A surface made mostly of loops, with acidic and basic side chains scattered among aromatic rings and exposed backbone, poses an awkward chemical problem. A binder must cover the greasy parts while compensating the polar groups for the water it displaces. Here that surface belongs to mll1393, an uncharacterized isomerase from Mesorhizobium japonicum, and the binder is a nanobody. All structures and binding outcomes are computer predictions, not measurements.

Target: MQTRNYLLYDVFTTERLAGNPLAVVLDCKGLDTIAMQAIAREFNLSETVFVLPPDNPKHKNRIRIFTPDYEMPFAGHPTVGSAIALAELAGESGAGIFVLEENIGPVRCAVSRHDGAAFAEFDLAKLPEPLQLEADPQAIGAALGLAPHEIGFENHRVAFWSAGVPYVTIPVANLEAAGRIRLDNQAWSELAPRKSEWAFASPYVYCRETVNHESAFHVRMIVPGTPSYEDPATGSAAAAFAGAIMHFDAPTDGISQLWIEQGLEMGRPSRIRLELTVQGGKLASARIGGHAVKVADGKLFI

Starting nanobody: ELQLVESGGGLVQAGGSLTVSCAASGFVFNRYAMGWSRQAPGKERELVAGISTGGSTYYADTVKGRFTISRDNAKNTLYLQMNSLKPEDTAMYYCARDDYGKYDHSRFDLWGQGTQVTVSG

Predicted structure:
Amino acid sequence: MQTRNYLLYDVFTTERLAGNPLAVVLDCKGLDTIAMQAIAREFNLSETVFVLPPDNPKHKNRIRIFTPDYEMPFAGHPTVGSAIALAELAGESGAGIFVLEENIGPVRCAVSRHDGAAFAEFDLAKLPEPLQLEADPQAIGAALGLAPHEIGFENHRVAFWSAGVPYVTIPVANLEAAGRIRLDNQAWSELAPRKSEWAFASPYVYCRETVNHESAFHVRMIVPGTPSYEDPATGSAAAAFAGAIMHFDAPTDGISQLWIEQGLEMGRPSRIRLELTVQGGKLASARIGGHAVKVADGKLFI
Amino acid sequence: ELQLVESGGGLVQAGGSLTVSCAASGFVFNRYAMGWSRQAPGKERELVAGISTGGSTYYADTVKGRFTISRDNAKNTLYLQMNSLKPEDTAMYYCARDDYGKYDHSRFDLWGQGTQVTVSG
């Protein structure tokens, strides 16, 4: 019988019992992929992280990221949560920069304190790019249970963007419309693009009206299925959404920092910080960041 | 009505071969990833093979090299060719469709009623 210590963190939040939960399993040398997958299924969270020694001794750690069903090459909230968890475990209270090795490659993480709470951010490895979308906006509205006039605001239109994982970015009129969405899986499956040969892309619903005045946008991300699943905070979708912001809002040159609120309707309020560096009217770089807070720790008997 | 109807199961000797097929109706077949799962007596259901909309395939380690999944989008039909069958392959085999893309490449939640494959010897 072997044991492993684990940490539970809530990511993209300063408040416990909000944000996107993450399990971080420590000292995972000697666990095989089958064992990691079984442990991730046991936790049954969006993702579970397994901490390993780094291959390059200059790096902080290697991490492997699993959903209950398969391994991910990279994911946003696991990277933020792991960076904060590992820094706190090492007793590091100040600002720091280190590299986490992920299946996609090395990820440079900056950890600091922001407004009295632990904060981490990382550079996007891939900037968002537009993808071809053939779907009729009226049909998309119907699949969300919304009328045609509730789709769009200002110059924002339905689009399809990817910074690694593609999302259908869907502007809606206001908070009231966002609060009423209900995904019709069958209708969605008949019109939506695939994010891969294996899965349909998820809708990423957003509006300019926000609950928190410090937020730039209010968003919801729903994974189609029976039942569907609403994610509390989706870093890869915020990364794709940076493309829509650049395209429709065209922010001026310089550095902009935007807070995106998510998860309010499903009961886990979350905040993702998106940093955009614009040069010559183009996105030169971007960062995803947020807070995380420790909720629990424990021991697995495996 | 959404329907997945398996056929082609039966009794076969160990080392033999069998093809099972699945007729799909009530949805646009070529827009979905498809797969085969199986459930042996007293065991949990196991994903055996999957095929994407573009023809990429996935196989469980226990069947890799012995089983071949294929699809005919014109006939709305999914196939599983099973070679070098072992008694451990004895199970109810279910045609599966992806659950509206909920899971990437490894999970299928919409099932047919199944066809029995029994491998003797």

Numbering runs sequentially along each chain, without an antibody scheme. Initially, CDR1 lies by the target's Ser189, CDR2 meets its Glu197, and CDR3 reaches its loops around Asp69 and Thr226. Each trial alters the template, meaning the best design so far.

The first trial, G101Y in CDR3, scores below the template. The glycine only grazes the target's Ala199 and Phe200, and with tyrosine the complex has no reliable pose. The ring may not fit, or the loop may need glycine's flexible backbone.

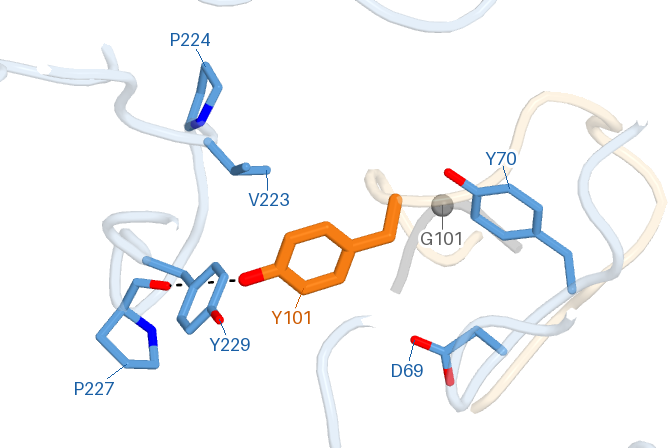
G101Y near target Asp69, Tyr70 and Pro224, with the old binder overlaid on the new pose; the old residue is gray, the new orange and the target's blue. In every panel, a dashed line is a polar contact in that particular model; the text follows the consensus of the predictions, so the two can differ.

R31Q, in CDR1, is computed to be unfavorable. The arginine hydrogen-bonds to the target backbone at Ser189 and Ala192 and rests against the target's Glu190 and Phe200. Shorter, neutral glutamine probably cannot maintain that network, though the variant's placement is too uncertain to tell.

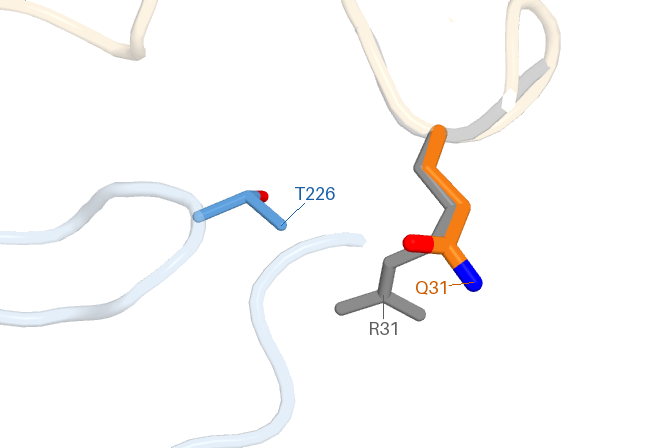
R31Q in overlay, with target Thr226.

L110H, at the end of CDR3, scores far above the template and replaces it. Leucine has no consistent target contact, and histidine merely brushes the target's Thr226, so direct contacts do not explain the gain. Elsewhere, binder Gly101 gains a backbone-to-backbone hydrogen bond with target Phe200, while binder Tyr32 and Tyr100 lose some packing. Histidine may act indirectly, by changing how the loop sits.

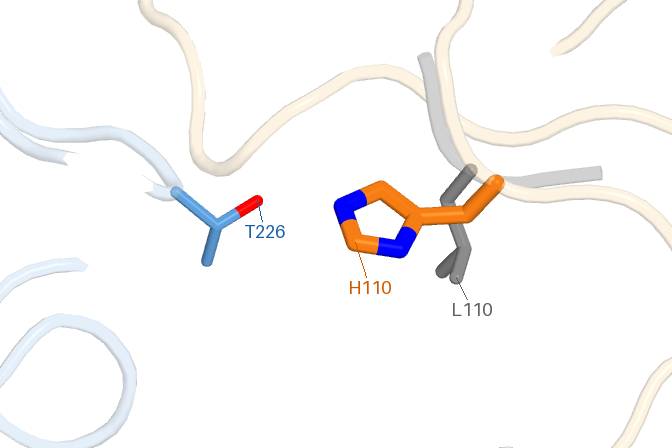
L110H beside target Thr226.

S56T+S106I scores level with the template, which stays. In CDR2, threonine keeps serine's hydrogen bond to the target's Glu197 and adds packing against it. In CDR3, isoleucine leans on the target's Trp198, as serine does. Binder Thr53 loses a backbone hydrogen bond, so small gains and losses may cancel.

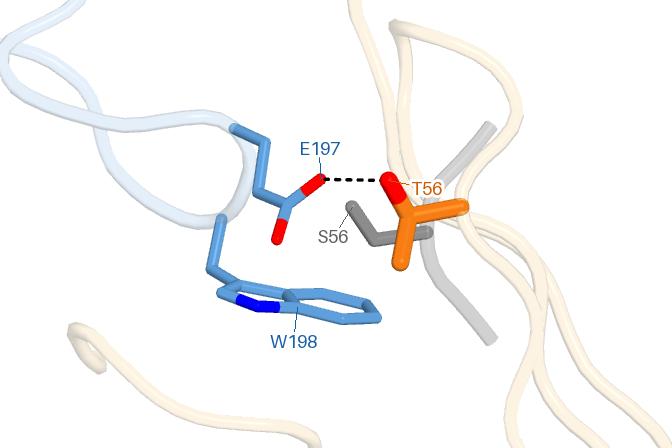
S56T with target Glu197 and Trp198.

The CDR3 pair Y100S+S106A scores below the template. Tyrosine spans the target's Asn185, Gln186, Gly225 and Thr226. Serine reaches only the target's Pro224 and Gly225, hydrogen-bonding to the latter's backbone. Since alanine preserves the contact with target Trp198, the missing ring is the likelier cause.

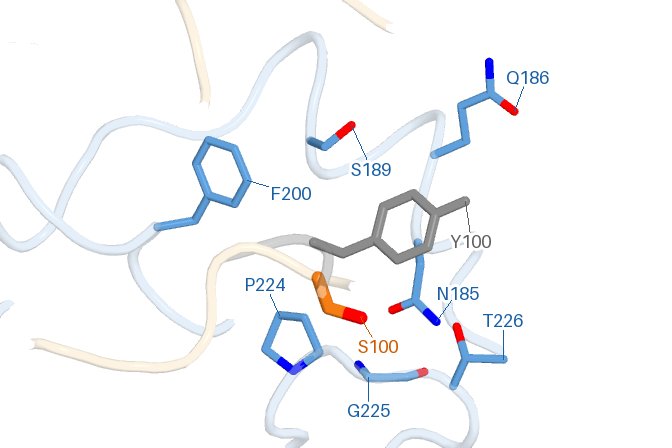
Y100S among target Asn185, Gln186, Pro224, Gly225 and Thr226.

Back in CDR1, R31H is computed to be strongly unfavorable, and no dependable pose emerges. Like glutamine, histidine lacks arginine's reach and its guanidinium group, which suggests that these are what suit the backbone carbonyls of the target's Ser189 and Ala192.

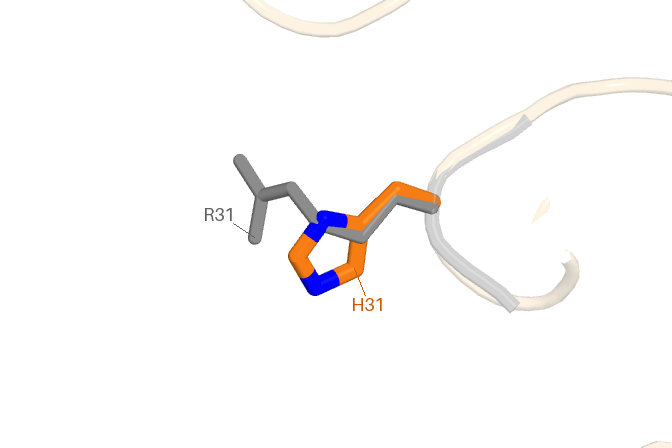
R31H in overlay, with no target residue near enough to draw.

V28T+S106P scores above the template, and both substitutions carry forward. In CDR1, valine simply lies against the target's Glu190, whereas similarly sized threonine gives it a hydrogen bond. Proline keeps serine's packing on the target's Trp198, which binder Phe108 now also contacts. A better polar match, a stiffer CDR3 or both could be responsible.

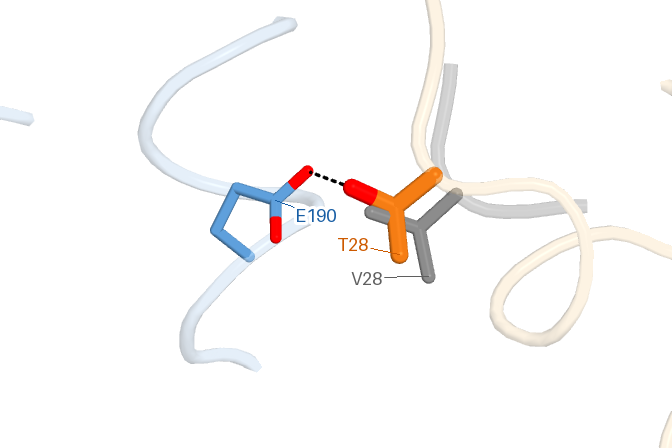
V28T beside target Glu190.

With G55K+D99T, the design scores far below the template. Position 55 in CDR2 only skims the target's Glu197, before and after. In CDR3, however, aspartate packs against the target's Gly225 and Thr226 and hydrogen-bonds to both the side chain and backbone of the latter. Its replacement hardly reaches that residue, a plausible source of the loss.

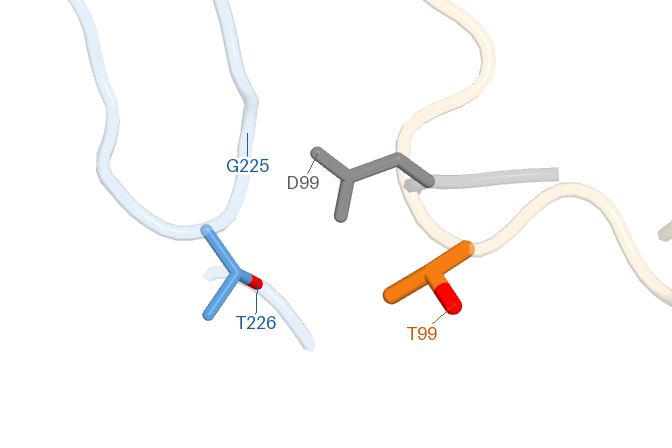
D99T with target Gly225 and Thr226.

Y100T+R107H, both in CDR3, is computed to be highly unfavorable. Of tyrosine's broad footprint, threonine retains only the target's Gly225. The template's Arg107 forms a salt bridge with target Asp69, while histidine finds no lasting partner. Lost packing and lost charge pairing may both contribute.

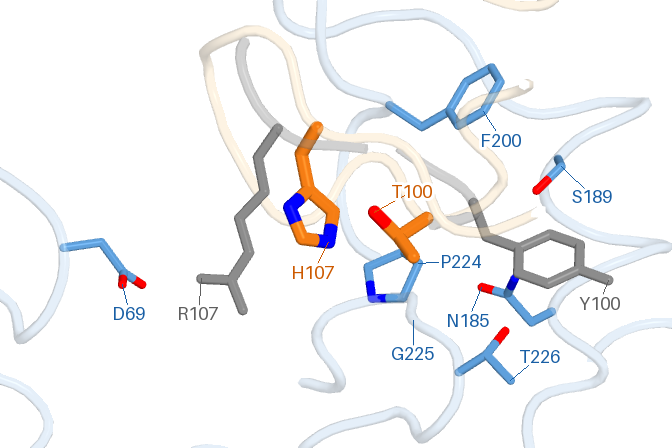
Y100T+R107H with target residues including Asp69, Asn185 and Gly225.

The triple substitution S56N+D99H+Y103M scores far below the template. Binder Ser56 and Asp99 hydrogen-bond to target Glu197 and Thr226, respectively, while Tyr103 in CDR3 makes only glancing contacts. The variant cannot be placed with confidence, so disruption of those polar anchors is only a likely explanation.

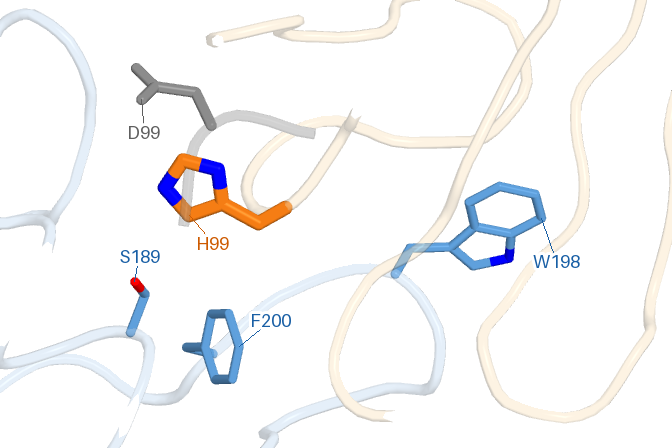
D99H in overlay, with target Ser189, Trp198 and Phe200.

T53S+D99N+K102R is computed to be slightly favorable and becomes the template. In CDR2, serine keeps threonine's hydrogen bond to target Arg194 but drops those to the backbone of target Glu197. Asparagine holds on to the backbone of target Thr226 while losing the bond to its side chain. Arginine, in CDR3, preserves lysine's hydrogen bond to the backbone of target Pro227 and adds packing on target Pro224. With several bonds lost, the contacts do not clearly explain the small gain.

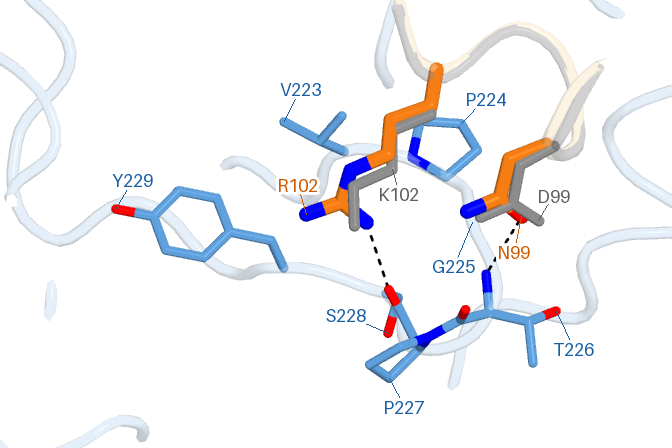
D99N+K102R along the target loop from Val223 to Tyr229.

For S52N+D98M, the computed effect is strongly unfavorable. Ser52 in CDR2 nestles against the target's Glu197 and Trp198. Asp98 in CDR3, salt-bridged to target Arg194 in the starting design, now only brushes target Trp198. Crowding or the lost charge could matter, but there is no trustworthy pose to distinguish them.

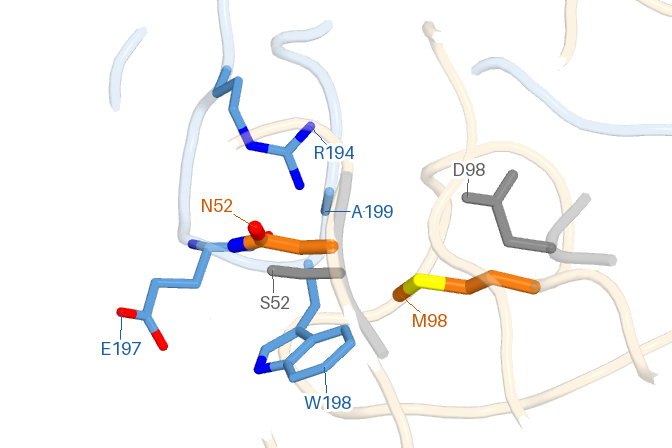
S52N+D98M in overlay, with target Arg194, Glu197, Trp198 and Ala199.

S52L on its own scores far below the template. Leucine touches the same target residues as serine, Glu197 and Trp198, but binder Ser56 loses its hydrogen bond to that glutamate, and binder Asp104 leaves target Lys195. Although CDR3 gains other contacts, the extra bulk appears to unsettle the fit, as asparagine's might too.

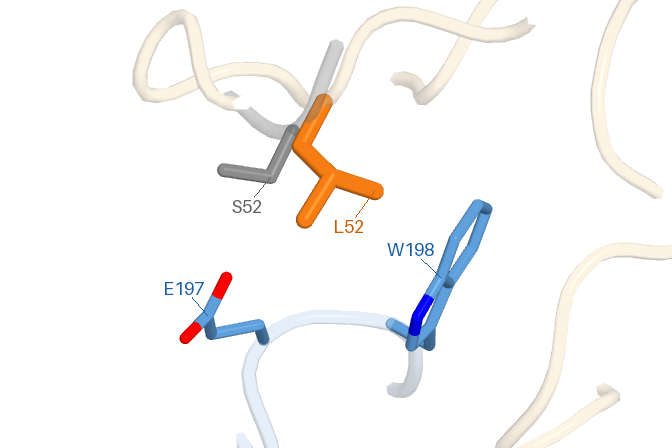
S52L against target Glu197 and Trp198.

D104Y, in CDR3, is computed to be very unfavorable. Aspartate lies against the target's Lys195 and hydrogen-bonds to its Ser196. Tyrosine instead engages the target's Ser46, Pro68, Asp69 and Tyr229, and the backbone bond between binder Gly101 and target Phe200 disappears. The ring seems to find new partners at the expense of the loop's seating.

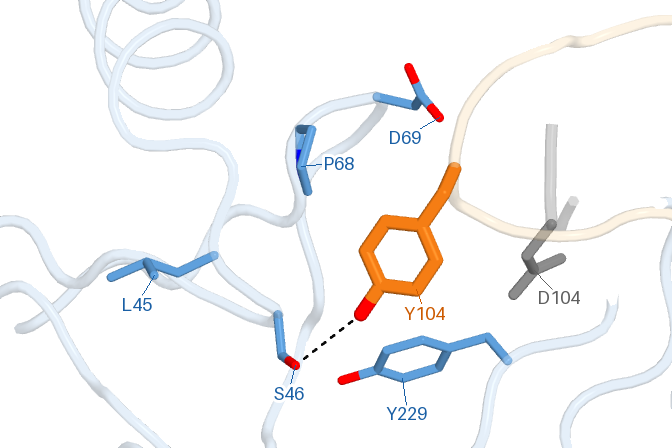
D104Y in overlay, with target Ser46, Pro68, Asp69 and Tyr229.

The best design overall carries V28T+T53S+D99N+K102R+S106P+L110H. It scores far above the start, with a confidently predicted interface.

Final nanobody: ELQLVESGGGLVQAGGSLTVSCAASGFTFNRYAMGWSRQAPGKERELVAGISSGGSTYYADTVKGRFTISRDNAKNTLYLQMNSLKPEDTAMYYCARDNYGRYDHPRFDHWGQGTQVTVSG

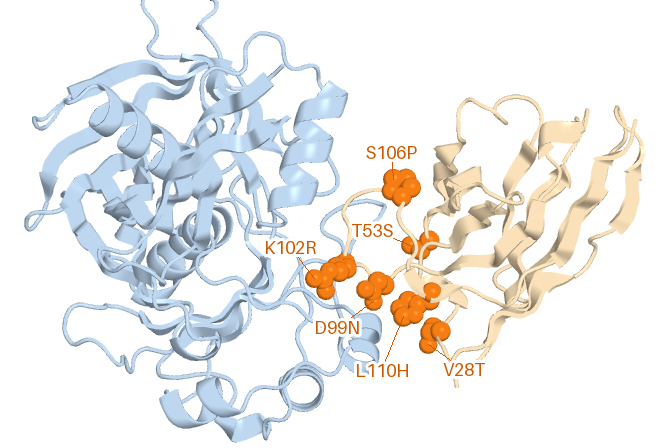
The final complex, with the target pale blue, the binder pale orange and side chains that differ from the start as orange spheres.

Against this target, the predictions favor a binder that hydrogen-bonds to exposed backbone. In CDR1 that means long, charged Arg31, supported by the hydroxyls of Thr28 and Tyr32 facing target Glu190 and Ser189. In CDR2 they favor small polar residues around target Arg194, Glu197 and Trp198, especially serine at binder position 52.

In CDR3, the preferred pattern is aspartate or asparagine at 99, a broad tyrosine at 100, glycine at 101, a long basic residue at 102, aspartate at 104 and arginine at 107, opposite target Asp69. Proline is accommodated at 106. Histidine at 110 is the only gain traced to a single substitution, and preferences drawn from combined substitutions are less certain. The predictions argue against shortening the binder's side chains at 31 or 100, and against adding bulk at 52, 101 or 104, even when that bulk brings new contacts.